# Reading a nanobody interface on a DUF5615 protein

The starting design is a 120-residue nanobody (VHH) that sits against a largely helical patch of its target, a DUF5615 domain-containing protein.

Target sequence: MKFVADENLDRQVVERLRGDGHVVWYVAEMAPGVSDQDVLNLANHEQAVLVTADKDFGELVFRQHLLSPGVILLRLTELLPTVKAEVLARAITGHMKEMAGNFVVVSHRAIRIRQSRT

Starting nanobody: EVQLVESGGGVVQPGGSLRLSCAASGFTFSSYSMYWYRQAAGIERELIASIFSSGGTFYVDSVKGRFTISRDNSENTMYLQMNSLRAEDTGLYYCAASGLDSGGRFLTYWGQGTLVTVSS

Here is the predicted structure of the unmutated complex.
Amino acid sequence: MKFVADENLDRQVVERLRGDGHVVWYVAEMAPGVSDQDVLNLANHEQAVLVTADKDFGELVFRQHLLSPGVILLRLTELLPTVKAEVLARAITGHMKEMAGNFVVVSHRAIRIRQSRT
Amino acid sequence: EVQLVESGGGVVQPGGSLRLSCAASGFTFSSYSMYWYRQAAGIERELIASIFSSGGTFYVDSVKGRFTISRDNSENTMYLQMNSLRAEDTGLYYCAASGLDSGGRFLTYWGQGTLVTVSS
């Protein structure tokens, strides 16, 4: 799959996704001054799913249909970065077909999928 | 009518340099993000560099430090300065543009490509 990871995601999460064979554009590796709109343009252009830990940003993107490939929201703040990476990797393996075009919330205890409507 | 026209491709020896241009018309250039893609024979196009409408840039690891993307909004032109060229840089180079129109639709435009050959 293709992902855009916002600047607040742990590098270990990004490295795990890349190690599993996914293409990941990591905002923390981009030049200063790259805006949220720039990131969304890249993600739409490349058909990449947004991965973010920012609930308000993720909700805005999904509710306003700003990114057709969909959003993954990580609610894993208390976990060690390597544990976050493992949880996300298992979620992708188990739910890959359901992630495209949807809003997926990954928490330590559950995976919730909200489908796009209208 | 939207047009993206690449130029500056050619044959160069390893270690050499080329400067590619992408001339744009038919849209508000300063509002769009611009991209360079590279396609080697038998492989899918790959994104190699981006310059966003904000002026921010992004490079893939294989070109970082060797290639420099830039834009001149007064000339409606994007550039790619390619230094320290290697044989694996051989391919067809495409410019692309994307952004939102006034109605919030995401639009993408592609050029036809310019050929770069790096050979000894």

Numbering is sequential along each chain and follows no antibody scheme. All structures and binding outcomes here come from computational prediction, and none has been measured.

Target H45 is surrounded by binder Y35 from CDR1, F106 from CDR3, and the framework residues Y37 and W110. Binder Y37 hydrogen-bonds to target H45 and E46, while binder L47 rests against target W25 and E46. In the binder's CDR2, F52 covers target V34, D38 and L42, F58 meets target W25 and M30, S54 hydrogen-bonds to target D38, and T57 pairs its backbone with that of target A31.

Every swap is made in the binder, and each variant is compared with its parent, the best design up to that point.

## CDR3 and the target helix

What happens with F106I, in CDR3? Predicted affinity falls sharply. The parent's phenylalanine lies across target N41, N44 and H45, whereas the isoleucine variant cannot be placed on the target with confidence. A broad, flat ring probably covers this stretch of helix better than a short, branched side chain. F106 stays.

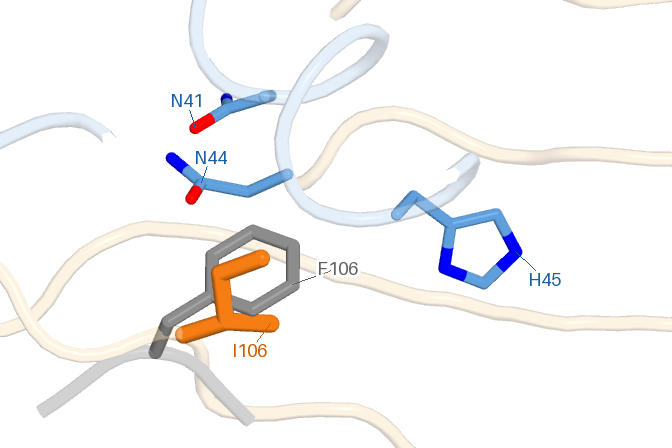
F106I is shown with the old side chain in gray, the new one in orange, and target N41, N44 and H45 in blue. Dashes in these pictures mark polar contacts in a single prediction; the text goes by what most predictions agree on, which may be fewer bonds.

How does S98K, near the start of CDR3, compare? It scores far below the parent. Serine only grazes target N41 and H45, and with lysine no reliable binding arrangement emerges. The likely difficulty is fitting a long, charged side chain so close to the helix, and serine is kept.

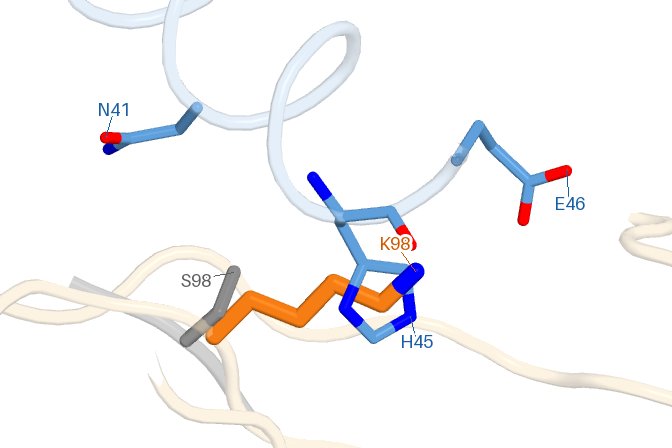
The S98K variant is laid onto the parent's pose beside target N41, H45 and E46.

What does G99Y do, one position along? Predicted affinity rises greatly, and this variant becomes the parent. Tyrosine, like the glycine before it, makes only slight contact with target N41. The gains are next door, where binder L100 forms a backbone hydrogen bond to target Q37 and settles against target L40 and N41, while binder F106 loses its contact with N41. Glycine is unusually flexible, so replacing it may steady the loop in a shape that presents L100 to the helix.

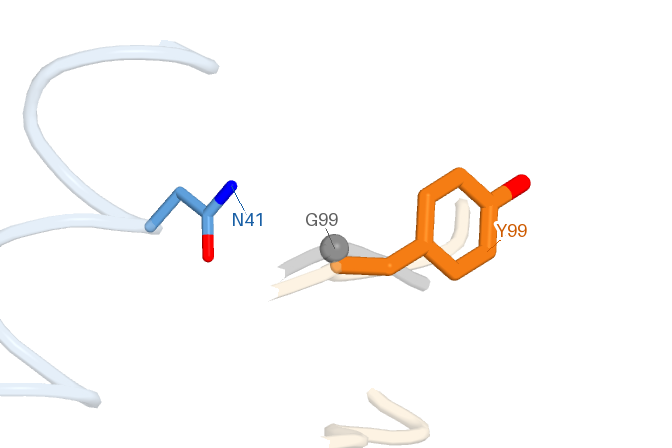
G99Y is shown next to target N41.

How does the neighboring swap L100W fare? The variant ranks far below its parent, so leucine remains. Tryptophan hydrogen-bonds to target N41 and reaches target L66, but gives up leucine's backbone bond to target Q37 and its fit against L40 and N41. Binder F106 regains N41, yet binder S98 loses the hydrogen bonds to N41 and the contact with target H45 that it has in the parent. The large indole seems to pull the loop out of its close fit.

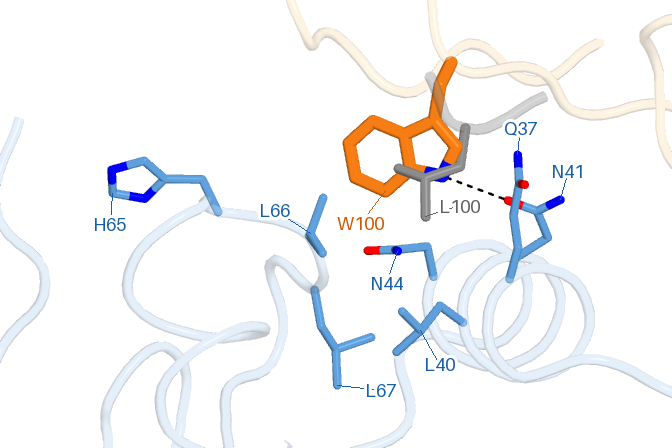
L100W is shown among target residues including Q37, L40, N41 and L66.

## CDR1, CDR2 and the base of CDR3

What follows from Y35L, in CDR1? Predicted affinity falls, and the swap is dropped. In this parent, tyrosine touches target L42 and H45, while leucine keeps only H45. Binder S33 also loses its hydrogen bond to target N41 and binder S98 its contact with H45, although binder F106 picks up N41. Tyrosine's longer reach may help hold the surrounding residues against the helix.

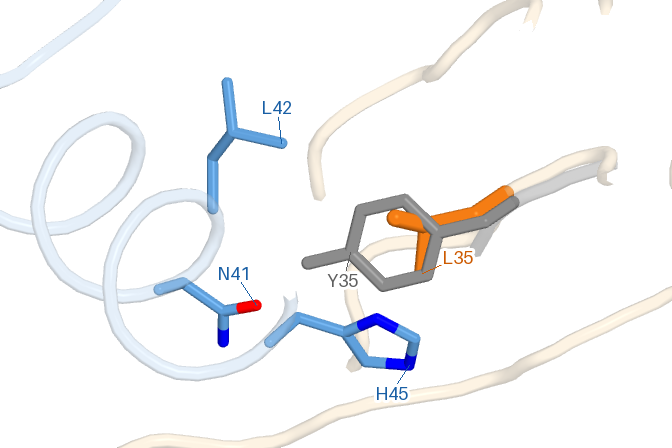
Y35L is shown with target N41, L42 and H45.

Where does S54Y, in CDR2, leave the design? It scores well below the parent, a large loss. Serine's hydroxyl hydrogen-bonds to target D38, and the tyrosine variant has no dependable modelled placement. Tyrosine carries its own hydroxyl much farther from the backbone, so it probably cannot make the same bond without displacing the loop. S54 is retained.

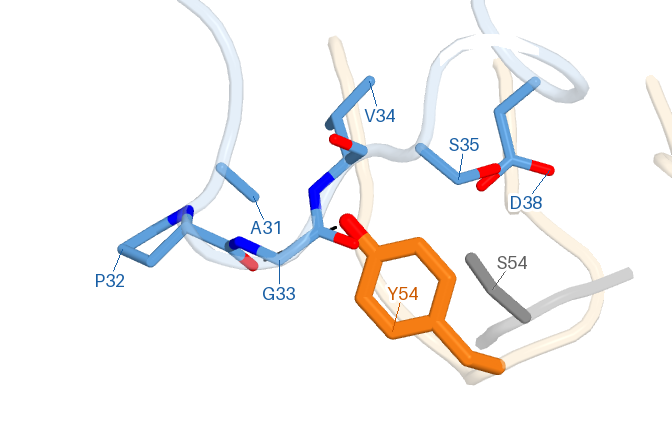
S54Y is shown near target A31 through S35 and D38.

What is the combined effect of G56A and F58I in CDR2 and T108E in CDR3? Predicted affinity rises, and all three pass into the new parent. Binder A56 brushes target P32 as well as V34, which glycine already skimmed. Binder I58 keeps the hydrophobic contacts with target W25 and M30, so a ring appears unnecessary there. Binder E108 hydrogen-bonds to target H45, as threonine did, and its longer side chain also lies against that histidine. This is a plausible source of the gain, but no swap can be credited separately.

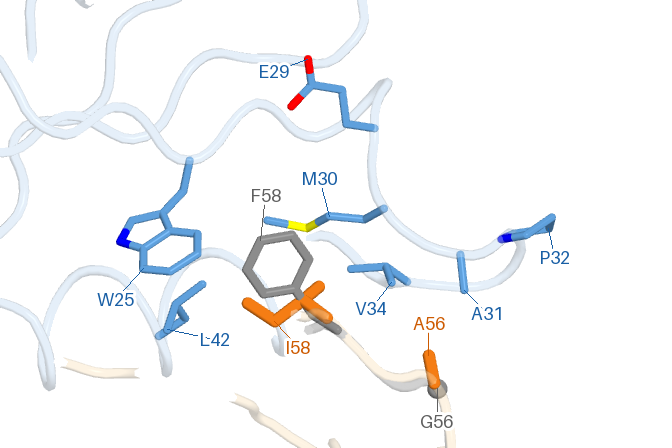
F58I and G56A are shown with target residues including W25, M30, P32 and V34.

How does the design respond to A96Y, at the base of CDR3? There is a steep fall in predicted affinity. Alanine sits just within reach of target H45, and tyrosine leaves the complex too uncertain to read contacts from. With several binder rings already around that histidine, there may be no room for another. The parent keeps A96.

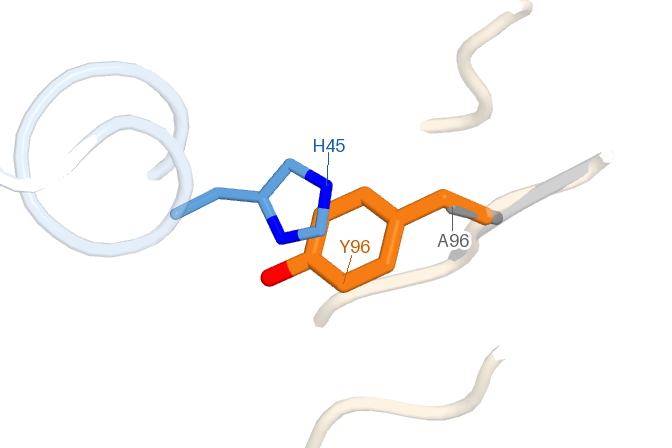
The A96Y variant is laid onto the parent's pose next to target H45.

What comes of S50L, in CDR2? This variant scores above the parent and replaces it. Serine hardly reaches target L42, whereas leucine nestles against it. The probable benefit is hydrophobic: a larger, nonpolar side chain covers a surface that the small polar one left loosely packed.

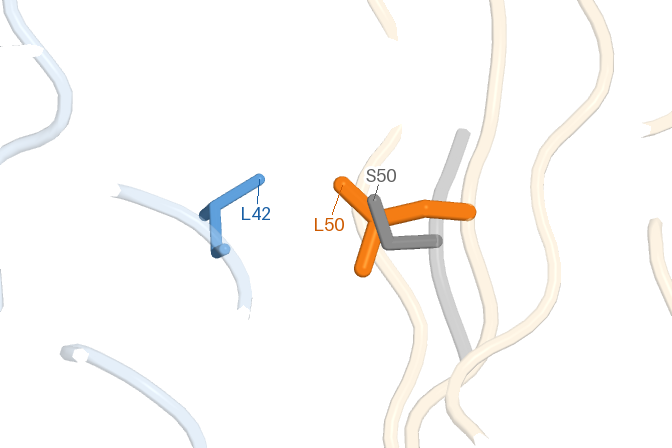
S50L is shown beside target L42.

## Around target N41 and L42

What difference does Y99F make in CDR3? Predicted affinity is essentially unchanged, and the parent keeps Y99. At this stage either residue hydrogen-bonds to target N41 through its backbone, so the tyrosine hydroxyl appears dispensable. That fits the idea that position 99 acts through loop shape, though it does not show whether a ring is required.

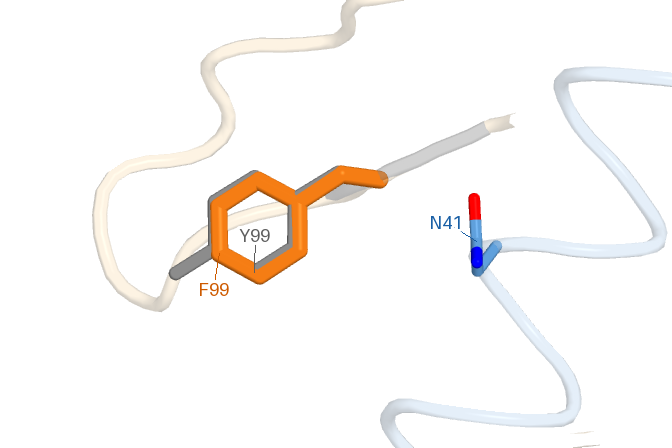
Y99F is shown with target N41.

How does F52H, in CDR2, turn out? It scores below the parent and is set aside. Histidine preserves phenylalanine's contacts with target V34 and D38 but loses L42. A smaller, more polar ring is presumably a poorer partner for that leucine, in line with the preference for nonpolar contact seen at binder position 50.

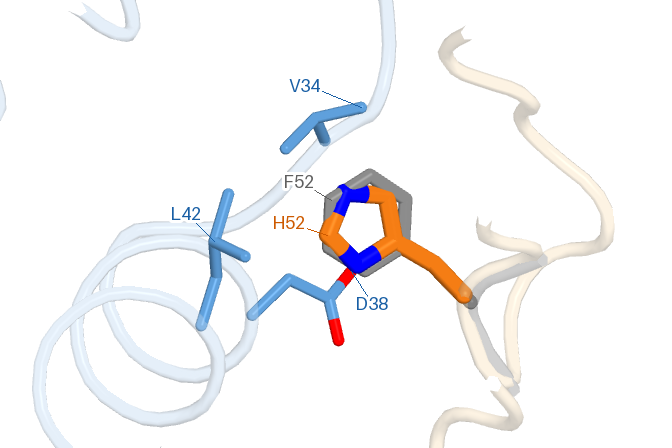
F52H is shown against target V34, D38 and L42.

What is the result of L100Q, in CDR3? Predicted affinity falls a long way, so L100 stays. Glutamine keeps the backbone bond to target Q37 and the contacts with target L40 and N41, and adds a hydrogen bond to target N44. Binder V60 and F106 also gain contacts with target W25 and L67, respectively. However, position 100 no longer rests against Q37, and binder D101 loses its backbone bond to that residue. Those losses, along with a polar amide beside L40, may be responsible, but the contacts do not fully explain so large a drop.

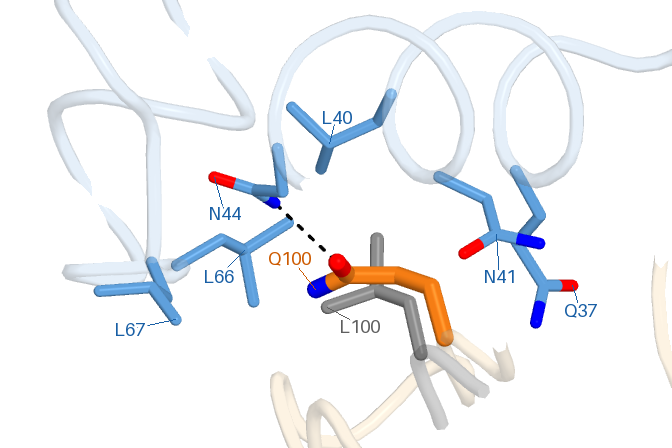
L100Q is shown among target residues including Q37, L40, N41 and N44.

What does Y35H bring to CDR1? The variant scores far below the parent, which is kept. Histidine still meets target H45, as tyrosine does. Elsewhere, binder F52 loses target L42, and the backbone bonds from binder Y99 to target N41 and from binder D101 to target Q37 disappear. As with leucine here, contact with H45 alone seems insufficient to keep the other loops seated.

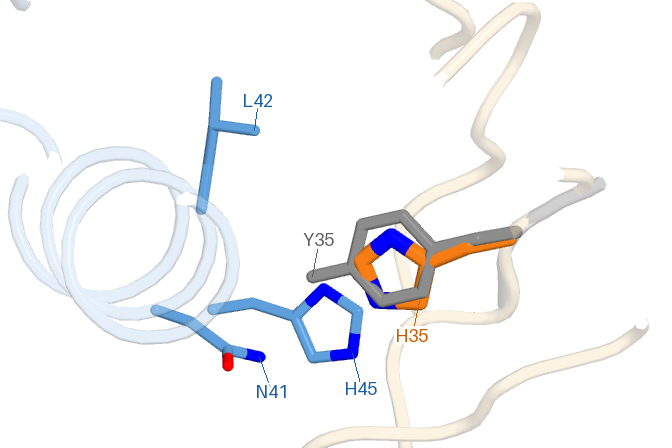
Y35H is shown beside target N41, L42 and H45.

## Across the binding loops

What happens when S54Y in CDR2 joins S98Q and G103W in CDR3? Predicted affinity falls heavily, and none is carried forward. In this parent, binder S54 lightly touches target G33 and D38, and binder G103 skims target Q64 and L66. Binder S98 lies against target H45 and hydrogen-bonds to target N41 through both backbone and side chain. The variant has no trustworthy placement to compare with these. Each swap enlarges a small residue, which suggests crowding, but S54Y was already costly alone, so the part played by the others is unknown.

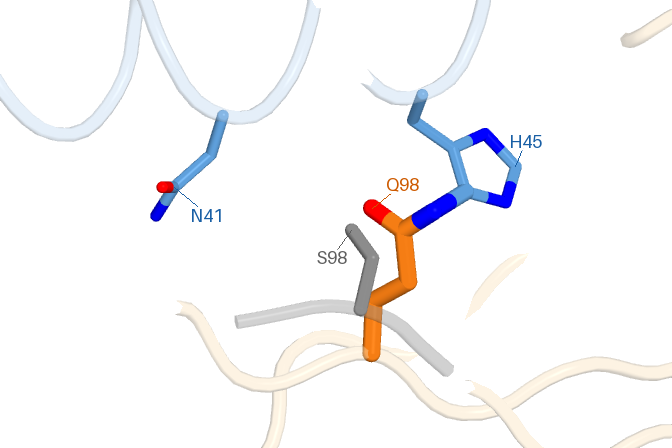
S98Q is shown with target N41 and H45.

How do I58W in CDR2 and S98Y and L100Y in CDR3 perform together? They put the variant far below the parent and are discarded. The original residues engage much of the site: binder I58 meets target W25 and M30, S98 meets target N41 and H45, and L100 meets target Q37, L40 and N41. With large aromatics in their places, no confident complex is predicted. Excess bulk is a reasonable guess, though it cannot be assigned to one position.

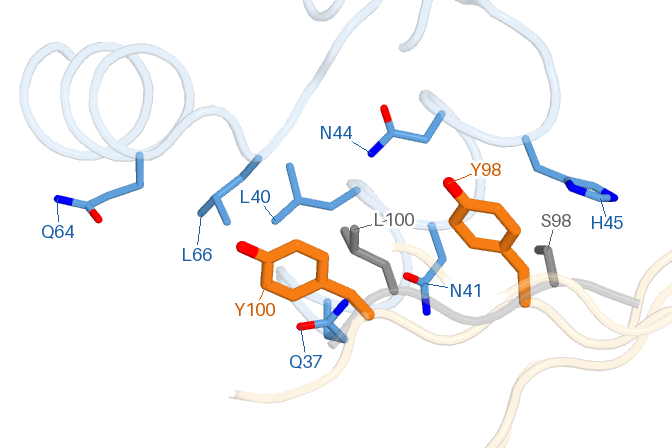
L100Y and S98Y are shown with target residues including Q37, L40, N41 and H45.

Where does Y35T, in CDR1, rank? It comes out below the parent, and tyrosine remains. Threonine maintains contact with target H45, and binder F106 gains target N41. But binder L50 and F52 both lose target L42, and binder Y99 loses its backbone bond to N41. Leucine, histidine and threonine all keep H45 while disturbing other contacts, which suggests that Y35 supports the wider interface.

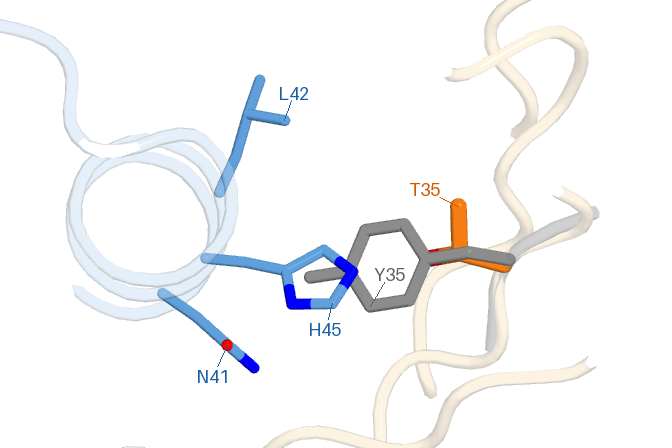
Y35T is shown near target N41, L42 and H45.

What about Y35R in CDR1 with L100Y and G103L in CDR3? The fall in predicted affinity is large, and the parent stands. These swaps replace the tyrosine against target H45, the leucine against target Q37, L40 and N41, and the glycine near target Q64 and L66. The variant's position is too uncertain to describe new contacts. Single swaps at binder positions 35 and 100 make both plausible contributors, without isolating either here.

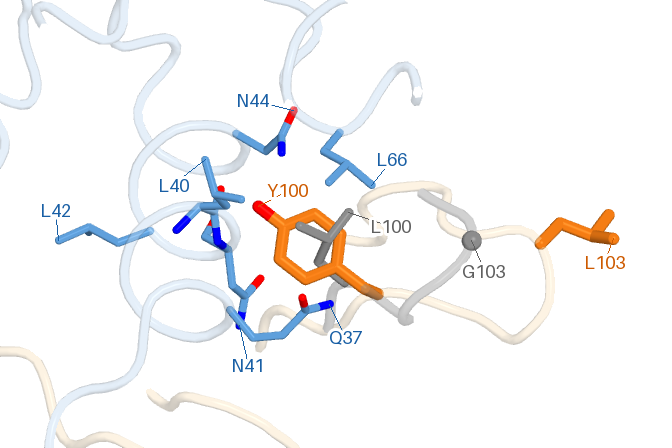
L100Y and G103L are laid onto the parent's pose near target residues including Q37, L40, N41 and L66.

How does CDR3 take L100H, G103M and E108A together? Predicted affinity falls, so these are left behind. Binder H100 keeps the backbone bond to target Q37 and the contact with target N41. It gives up packing against target Q37 and L40, reaches target L66, and hydrogen-bonds to target N44 and the L66 backbone. Binder M103 finds no consistent partner where glycine had glancing ones. Binder A108 loses glutamate's hydrogen bond and scarcely meets target H45, and binder D101 loses its backbone bond to Q37. The new bonds apparently fail to offset the losses, though the share of each swap is unresolved.

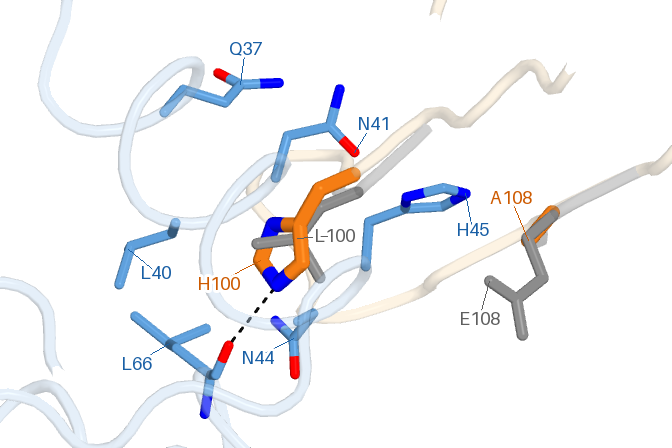
L100H and E108A are shown with target Q37, L40, N41, N44, H45 and L66.

## The whole interface

The best design overall is the S50L variant, which also carries G56A, F58I, G99Y and T108E. Its predicted affinity is far above that of the start, and its interface is modelled with confidence.

Final nanobody: EVQLVESGGGVVQPGGSLRLSCAASGFTFSSYSMYWYRQAAGIERELIALIFSSGATIYVDSVKGRFTISRDNSENTMYLQMNSLRAEDTGLYYCAASYLDSGGRFLEYWGQGTLVTVSS

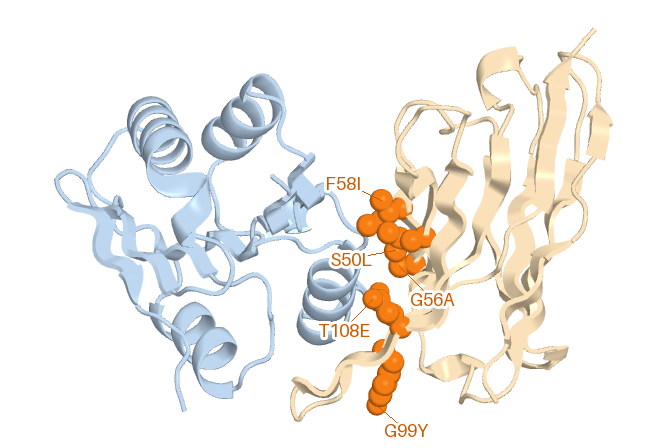
The final complex is shown with the target in pale blue, the binder in pale orange, and side chains that differ from the start as orange spheres.

The predictions favor a binder that fits closely along the target helix from Q37 to E46. Around target H45, they favor aromatic side chains at binder Y35 and F106. Framework Y37 and W110, never varied, also surround that histidine, and binder E108 offers a hydrogen bond and packing, though its separate value is untested. Target L42 is best matched by the nonpolar binder residues L50 and F52, while target W25 and M30 accept isoleucine or phenylalanine at binder position 58.

In CDR3, the predictions favor small residues at 96 and 98, with S98 hydrogen-bonding to target N41. They prefer tyrosine or phenylalanine to glycine at 99, and leucine at 100, where it meets target L40 while the loop backbone bonds to target Q37.

They disfavor bulky side chains at binder positions 54, 96 and 98, smaller replacements for the rings at 35, 52 and 106, and larger or more polar residues at 100. Extra hydrogen bonds do not ensure higher predicted affinity here, so judge each swap also by what happens to the contacts of its neighbors.